A methionine on a helix, flanked by leucine and glutamate, marks this site on a putative alkaline shock protein from unclassified Candidatus Arthromitus. Structures and binding outcomes here are all computed, not measured.

Target: MLHVKTSSGNVYYSEELIKNIVTLATMECNAVVGLANRNFREDNNNLSSGVKINLTEDKSKLNIHVFVIIKYGIKISIIANDIIHLIKDSIERFLELYINSIVVNVRGIRYEN

Starting binder, an 89-residue minibinder: MKADKSRIPRIRKVALKILEQIIEQAEGNGKKRERLKRAKNQMEGMFDEFKEFVKERGDEEDDEEDQRAFTRFVRRAIAIVAKALAELQ

Predicted complex (target, then binder):
């Protein structure tokens, strides 16, 4: 459970909630087909299995790892940069949490429509 | 793009799950929970509207206007989530 000080007081965010917000932000990127889960199946039981988070040692900032499947034909660096900006925007503005690092891991590339 | 259409059900599930989690955190505050339930209803209605938009355009076009409409739709979903998060404060 993450503790955050907001403009109106202290708010506790569950890890699952933060992961789901990261998932939603990542999916705003049009080049993202989806986030990787264990079996690469429909999101039956674990909507955020492609996101890992942890705190820095001083517990002040978030480290975020996302695992994505992306479309073929677009530079990976461009897609990763877009994802990073979308996640930063959602986490820092909406949750008022601080981010130490965001890592985008490309687990696969899909070329079929 | 066809990938945008196929992502809609997944985005809907994630967005609604987030709102459900926010509503759970408002336990014990009936007025706040009612406002948050209205946000969830707004989200559901927005997805219904977008589903009709996609249906009317069919699968024939994947132009720049369709991509912009999809982007605005996802941004609206994120805005509803952001407002719901602010209500928790």
């Amino acid at each position: 459970m993450l503790h955050v000080k907001t403009s109106s007081g202290n708010v506790y965010y569950s890890e699952e909630l933060i992961k789901n917000i990261v998932t939603l932000a990542t999916m705003e990127c049009n080049a993202v087909v989806g986030l990787a889960n264990r079996n690469f199946r429909e999101d039956n039981n674990n909507l955020s299995s492609g996101v890992k988070i942890n705190l820095t040692e001083d517990k002040s900032k978030l480290n975020i790892h996302v695992f994505v499947i992306i479309k073929y034909g677009i530079k990976i660096s461009i897609i990763a940069n877009d994802i990073i900006h979308l996640i930063k925007d959602s986490i820092e503005r909406f949750l008022e949490l601080y981010i130490n690092s965001i890592v985008v891991n490309v687990r696969g590339i899909r070329y079929e429509n | 793009m066809k990938a945008d259409k196929s992502r809609i059900p997944r985005i809907r599930k994630v967005a609604l799950k987030i709102l459900e989690q926010i509503i759970e955190q408002a336990e014990g505050n009936g007025k706040k929970r009612e406002r948050l339930k209205r946000a969830k209803n707004q989200m559901e209605g927005m997805f219904d509207e977008f589903k009709e938009f996609v249906k009317e355009r069919g699968d024939e076009e994947d132009d720049e206007e369709d991509q912009r409409a999809f982007t605005r739709f996802v941004r609206r979903a994120i805005a509803i989530v952001a407002k719901a998060l602010a209500e928790l404060q």

The binder's first and third helices meet the target around Met27, Leu24 and Glu28. Substitutions are always in the binder, and each candidate is compared with the template, the best design so far.

Predicted affinity following isoleucine 78 to methionine turns out higher. This third-helix position keeps target Leu24 and Phe94 and leaves Glu28, while binder Asp4 gains a salt bridge to target Lys71. Losing isoleucine's branch near the backbone may ease the fit, though the contacts don't settle it. This becomes the template.

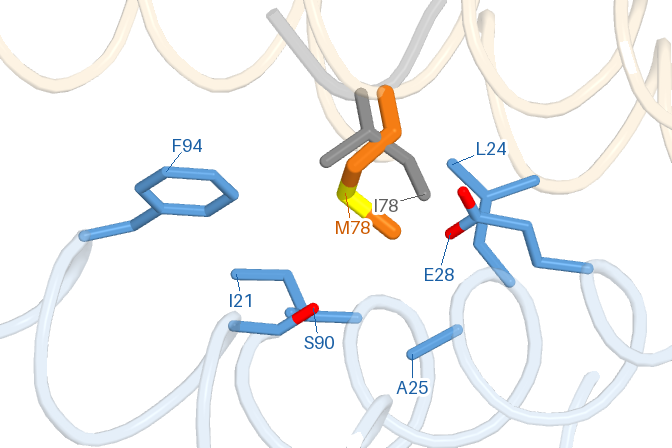
Isoleucine 78 to methionine near target Leu24, Glu28 and Phe94, with the old side chain gray, the new orange and the target blue. Throughout, dashed lines are the polar contacts of just the one model drawn; the description keeps to bonds found in a majority of the models.

With valine 14 to alanine and alanine 82 to glutamine, modelled binding suffers. On the first helix, Val14 rests against target Asn20, Thr23, Leu24 and Leu47, a patch alanine only skims. Gln82 still meets target Phe94. Lost packing is a plausible cause, but neither substitution is isolated.

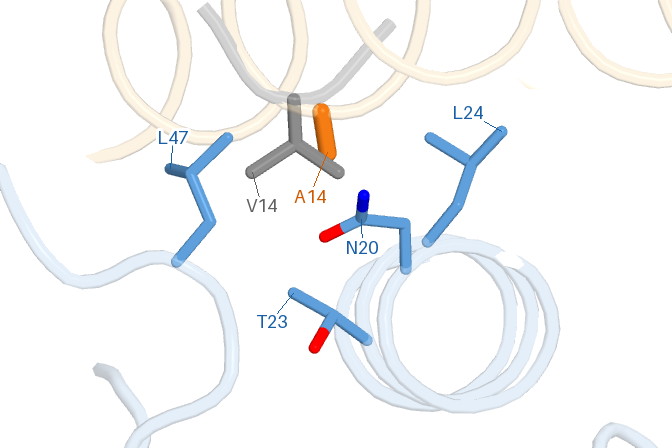
Valine 14 to alanine beside target Asn20, Thr23, Leu24 and Leu47.

Against the template, phenylalanine 70 to tryptophan with alanine 82 to glycine wins on predicted affinity. Phe70 only brushes target Met27, whereas tryptophan, whose ring carries an NH donor, hydrogen bonds to that residue's backbone and leans on Asn30. Gly82 largely lets go of target Phe94. Credit belongs to the pair, and both carry forward.

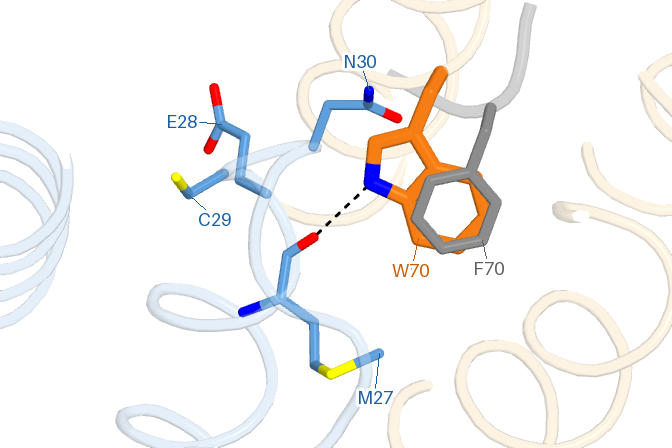
Phenylalanine 70 to tryptophan beside target Met27 and Asn30.

Scoring methionine 78 to leucine suggests essentially unchanged binding. Leucine keeps target Leu24, Ala25 and Phe94 and misses Ser90, so a similarly sized hydrophobe seems to serve. The template keeps methionine.

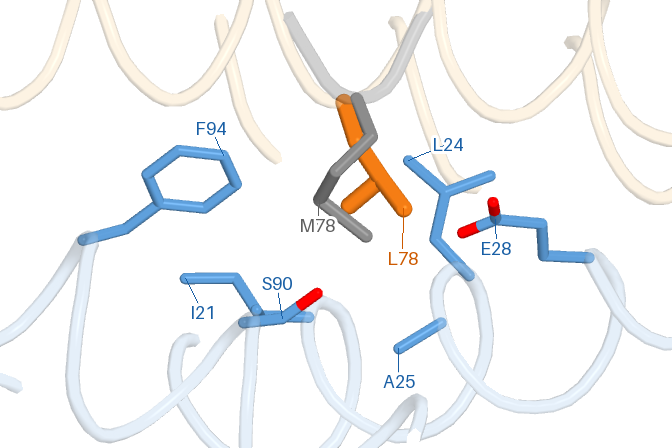
Methionine 78 to leucine among target Leu24, Ala25, Ser90 and Phe94.

For predicted binding, tryptophan 70 to arginine with methionine 78 to serine is about neutral. Arg70 finds no lasting partner, and Ser78 trades hydrophobic packing for a hydrogen bond to target Glu28. Binder Arg7 also shifts its backbone bonds toward target Met27 and Glu28. These polar contacts may offset the losses, and the template stands.

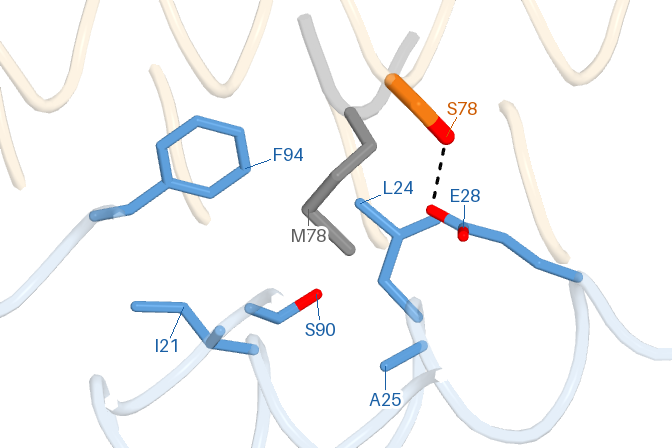
Methionine 78 to serine near target Leu24, Glu28 and Phe94.

Aspartate 62 to glutamate appears inconsequential for modelled binding. This loop residue has no regular partner until the longer glutamate reaches target Asn30 and forms a salt bridge with Lys71. It also approaches target Glu112, where repulsion may cancel the benefit. Aspartate stays.

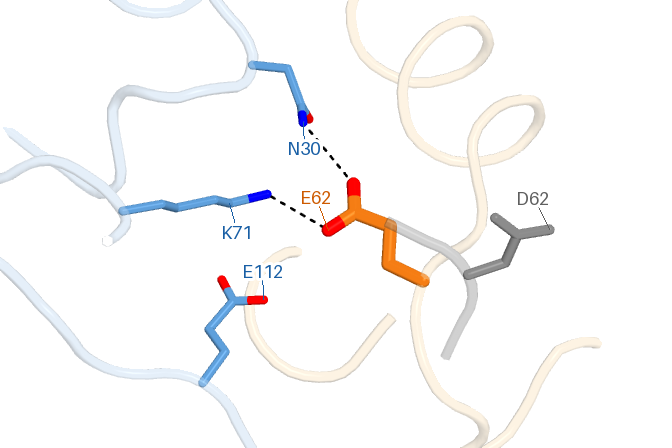
Aspartate 62 to glutamate near target Asn30, Lys71 and Glu112, with the old binder laid onto the new pose.

Computed affinity following arginine 7 to lysine, lysine 13 to arginine and methionine 78 to glutamate turns out lower. Lys7 still bonds to the target backbone but loses Asn30 and Val33. Arg13 loosens the contact with target Leu47, and Glu78 brings negative charge next to target Glu28. Any of these could contribute.

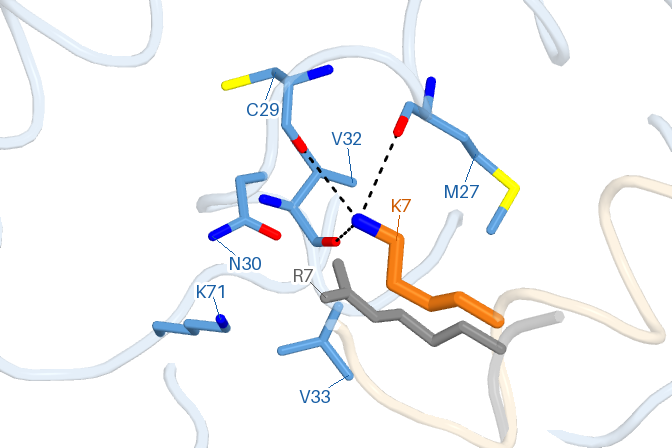
Arginine 7 to lysine near target Met27, Asn30, Val32 and Val33.

With alanine 3 to isoleucine, lysine 13 to leucine and valine 14 to alanine, predicted binding suffers badly. Position 3 leaves target Glu112, Leu13 keeps Leu47, and Ala14 merely grazes Asn20 and Thr23. Binder Ile18 also loses target Leu24, and Gln21 its bond to Asn20. Ala14 again accompanies a decline, which suggests this position needs some bulk.

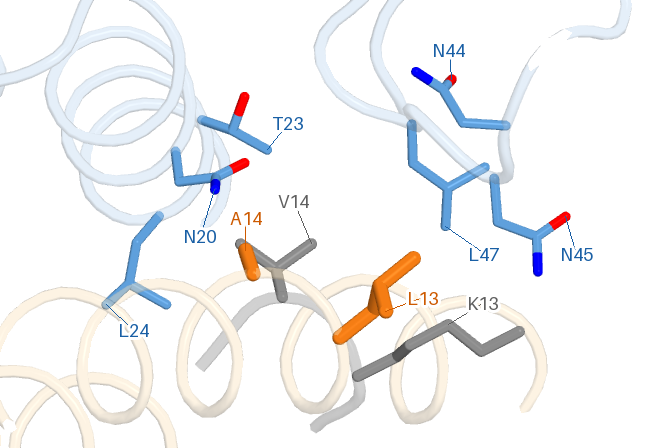
Valine 14 to alanine and lysine 13 to leucine near target Asn20, Thr23, Leu24 and Leu47.

The candidate with isoleucine 11 to valine, arginine 33 to threonine and arginine 75 to serine wins on modelled affinity. Val11 keeps target Met27, and loop position 33 stays off the interface. Ser75 still lies against target Glu28, with a hydrogen bond replacing the salt bridge. The contacts don't explain the gain, and all three join the template.

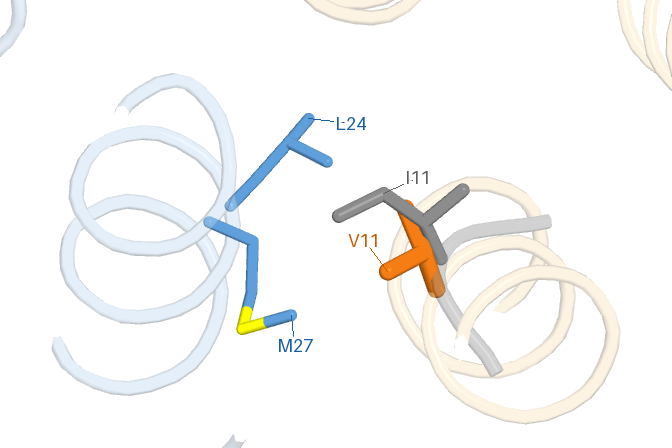
Isoleucine 11 to valine beside target Leu24 and Met27.

Scoring lysine 13 to histidine, valine 14 to asparagine and isoleucine 18 to phenylalanine suggests far poorer binding. In the template, Lys13 bonds to target Asn45, Val14 covers Asn20, Thr23 and Leu47, and Ile18 nestles against Asn20, Ile21 and Leu24. The candidate cannot be placed reliably, so its contacts are unknown. A polar group and a large ring may both disturb this aliphatic surface.

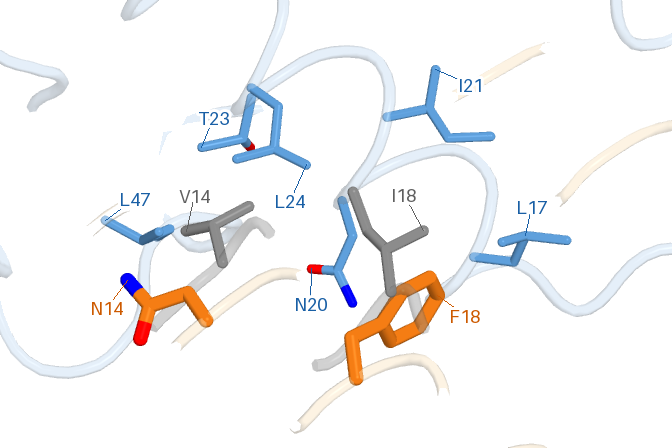
Isoleucine 18 to phenylalanine and valine 14 to asparagine near target Asn20, Ile21, Thr23 and Leu24.

For computed binding, combining arginine 7 to tyrosine, valine 74 to alanine and serine 75 to threonine is detrimental. Tyr7 still bonds to the target backbone, at Met27 and Val32. Ala74 no longer reaches target Leu24, and Thr75 loses hold of Glu28, so the third helix may share the blame.

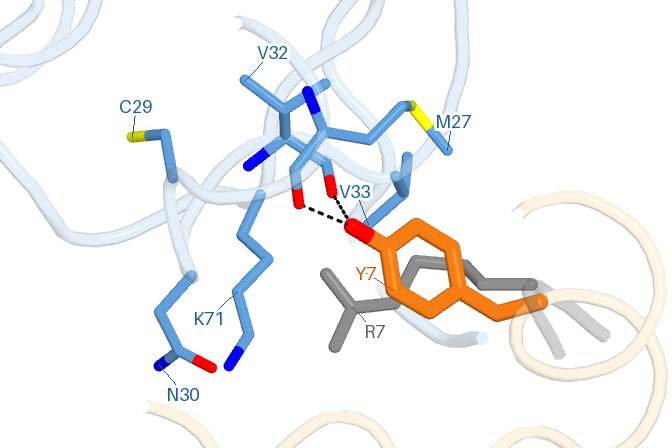
Arginine 7 to tyrosine near target Met27, Val32 and Val33.

Together, glutamine 21 to arginine, tryptophan 70 to arginine and valine 74 to glutamate appear severely detrimental to predicted binding. No trustworthy arrangement emerges. The original residues meet target Leu17 and Asn20, Met27 and Asn30, and Leu24 and Glu28, respectively. Arg70 was tolerated earlier in different company, so suspicion leans toward Arg21 or toward Glu74, an acid replacing a hydrophobe beside target Glu28.

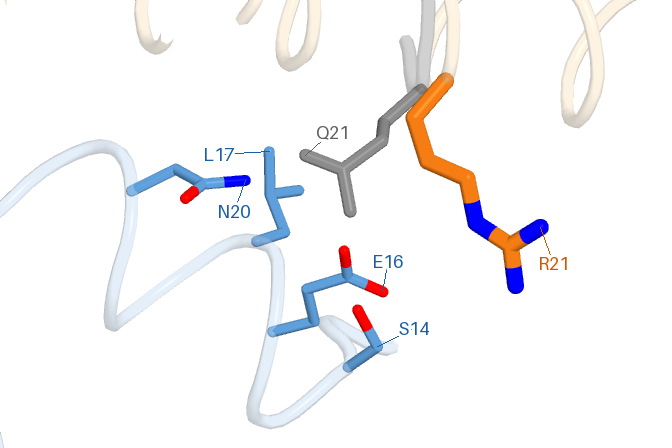
Glutamine 21 to arginine near target Leu17 and Asn20, with the variant laid onto the template's pose.

Modelled affinity following glutamine 21 to asparagine and leucine 88 to isoleucine turns out about the same. The shorter Asn21 loses the bond to target Asn20 and only skims Leu17, while position 88 remains marginal near target Val11. That bond seems dispensable, and the template is unchanged.

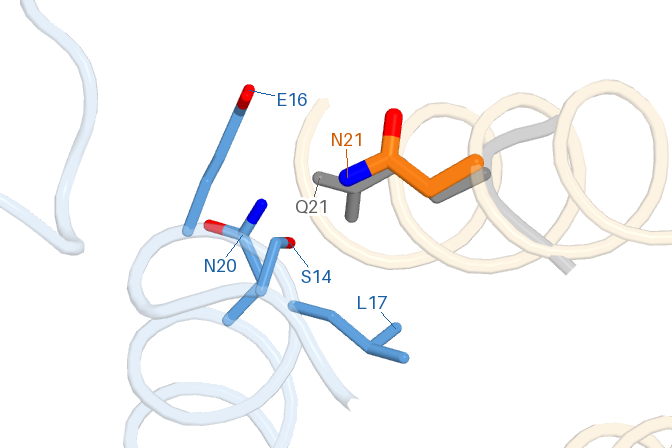
Glutamine 21 to asparagine near target Ser14, Glu16, Leu17 and Asn20.

With aspartate 4 to lysine, lysine 13 to methionine and methionine 78 to phenylalanine, predicted binding suffers. Lys4 bonds to target Asn30 but sits near the positive Lys71, whose salt bridge with binder Asp62 disappears. Met13 touches target Asn45 without the hydrogen bond, and Phe78 keeps methionine's partners. The polar changes may be responsible, though a crowded ring remains possible.

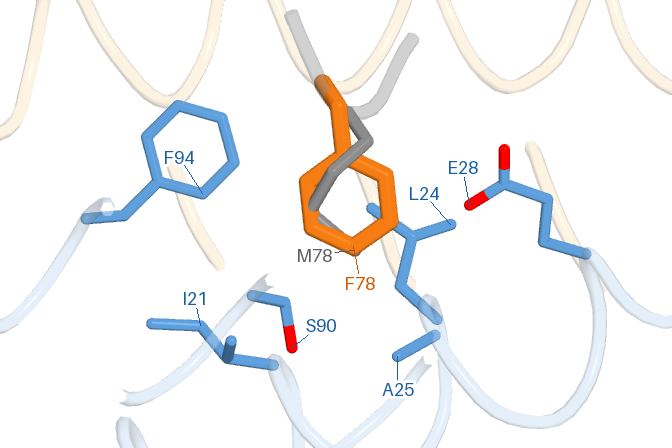
Methionine 78 to phenylalanine among target Leu24, Ala25, Ser90 and Phe94.

Against the template, arginine 7 to phenylalanine loses on computed affinity. The ring lies against target Met27, Val33 and Gly34 but cannot donate arginine's hydrogen bonds to the Asn30 and Val32 backbone. Those bonds probably outweigh arginine's proximity to target Lys71. The lysine and tyrosine candidates also fell despite bonding to backbone, so arginine's particular geometry may matter, though both carried other substitutions.

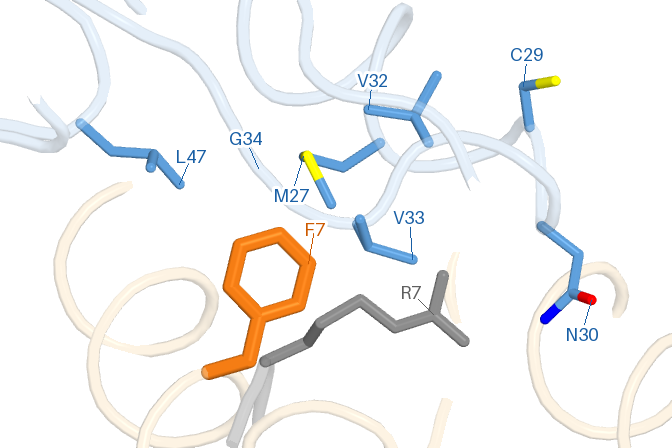
Arginine 7 to phenylalanine near target Met27, Asn30, Val32 and Val33.

Scoring isoleucine 18 to phenylalanine with threonine 71 to valine suggests much poorer binding, and the complex cannot be modelled with confidence. Valine lacks the hydroxyl that could explain Thr71's bond to the target Glu28 backbone. Phe18 has now accompanied two such outcomes, hinting that a ring is too large beside target Ile21 and Leu24, although it is never tested alone.

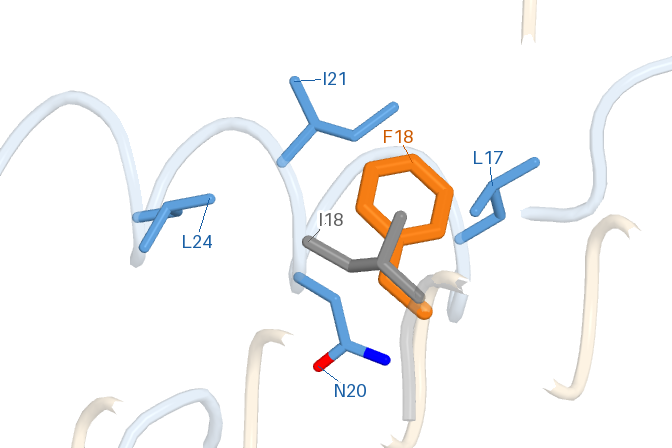
Isoleucine 18 to phenylalanine near target Asn20, Ile21 and Leu24, with the variant laid onto the template's pose.

For predicted binding, arginine 10 to glutamate is roughly neutral. Arg10 bonds to the target Val33 backbone, pairs with Glu42 and touches Asn44, while glutamate only brushes Asn44. Polar contacts in these loops may add little over bonding to water. The template keeps arginine.

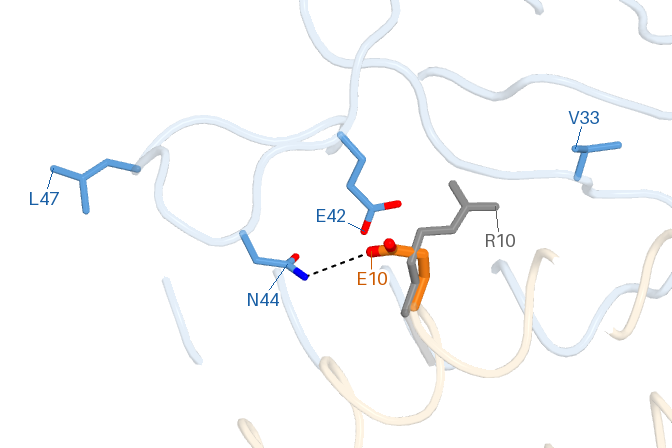
Arginine 10 to glutamate near target Val33, Glu42 and Asn44.

The best design overall carries Val11, Thr33, Trp70, Ser75, Met78 and Gly82. Its interface is modelled with confidence, and it is predicted to bind far better than the start.

Final binder: MKADKSRIPRVRKVALKILEQIIEQAEGNGKKTERLKRAKNQMEGMFDEFKEFVKERGDEEDDEEDQRAWTRFVSRAMAIVGKALAELQ

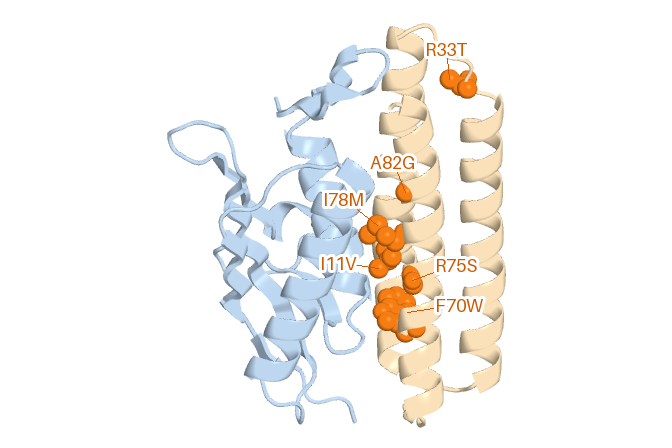
The final complex, with the target pale blue, the binder pale orange and side chains that differ from the start as orange spheres.

The predictions favor compact aliphatic residues at binder positions 11, 14, 18 and 74, covering the target helix from Asn20 to Glu28, with methionine or leucine at 78 against target Leu24 and Phe94. Around that core they favor hydrogen bond donors: binder Arg7 toward the target Asn30 and Val32 backbone, Trp70 toward Met27, and Thr71 and Ser75 toward Glu28. Arg7 has direct support, while the others rest on combined substitutions, and Trp70 can give way to arginine alongside Ser78. Binder positions 10, 62 and 88 tolerate the changes tried, as does asparagine at 21.

The predictions disfavor phenylalanine at 7 and, less certainly, alanine or asparagine at 14, a ring at 18, acids at 74 or 78 beside target Glu28, and added positive charge near target Lys71.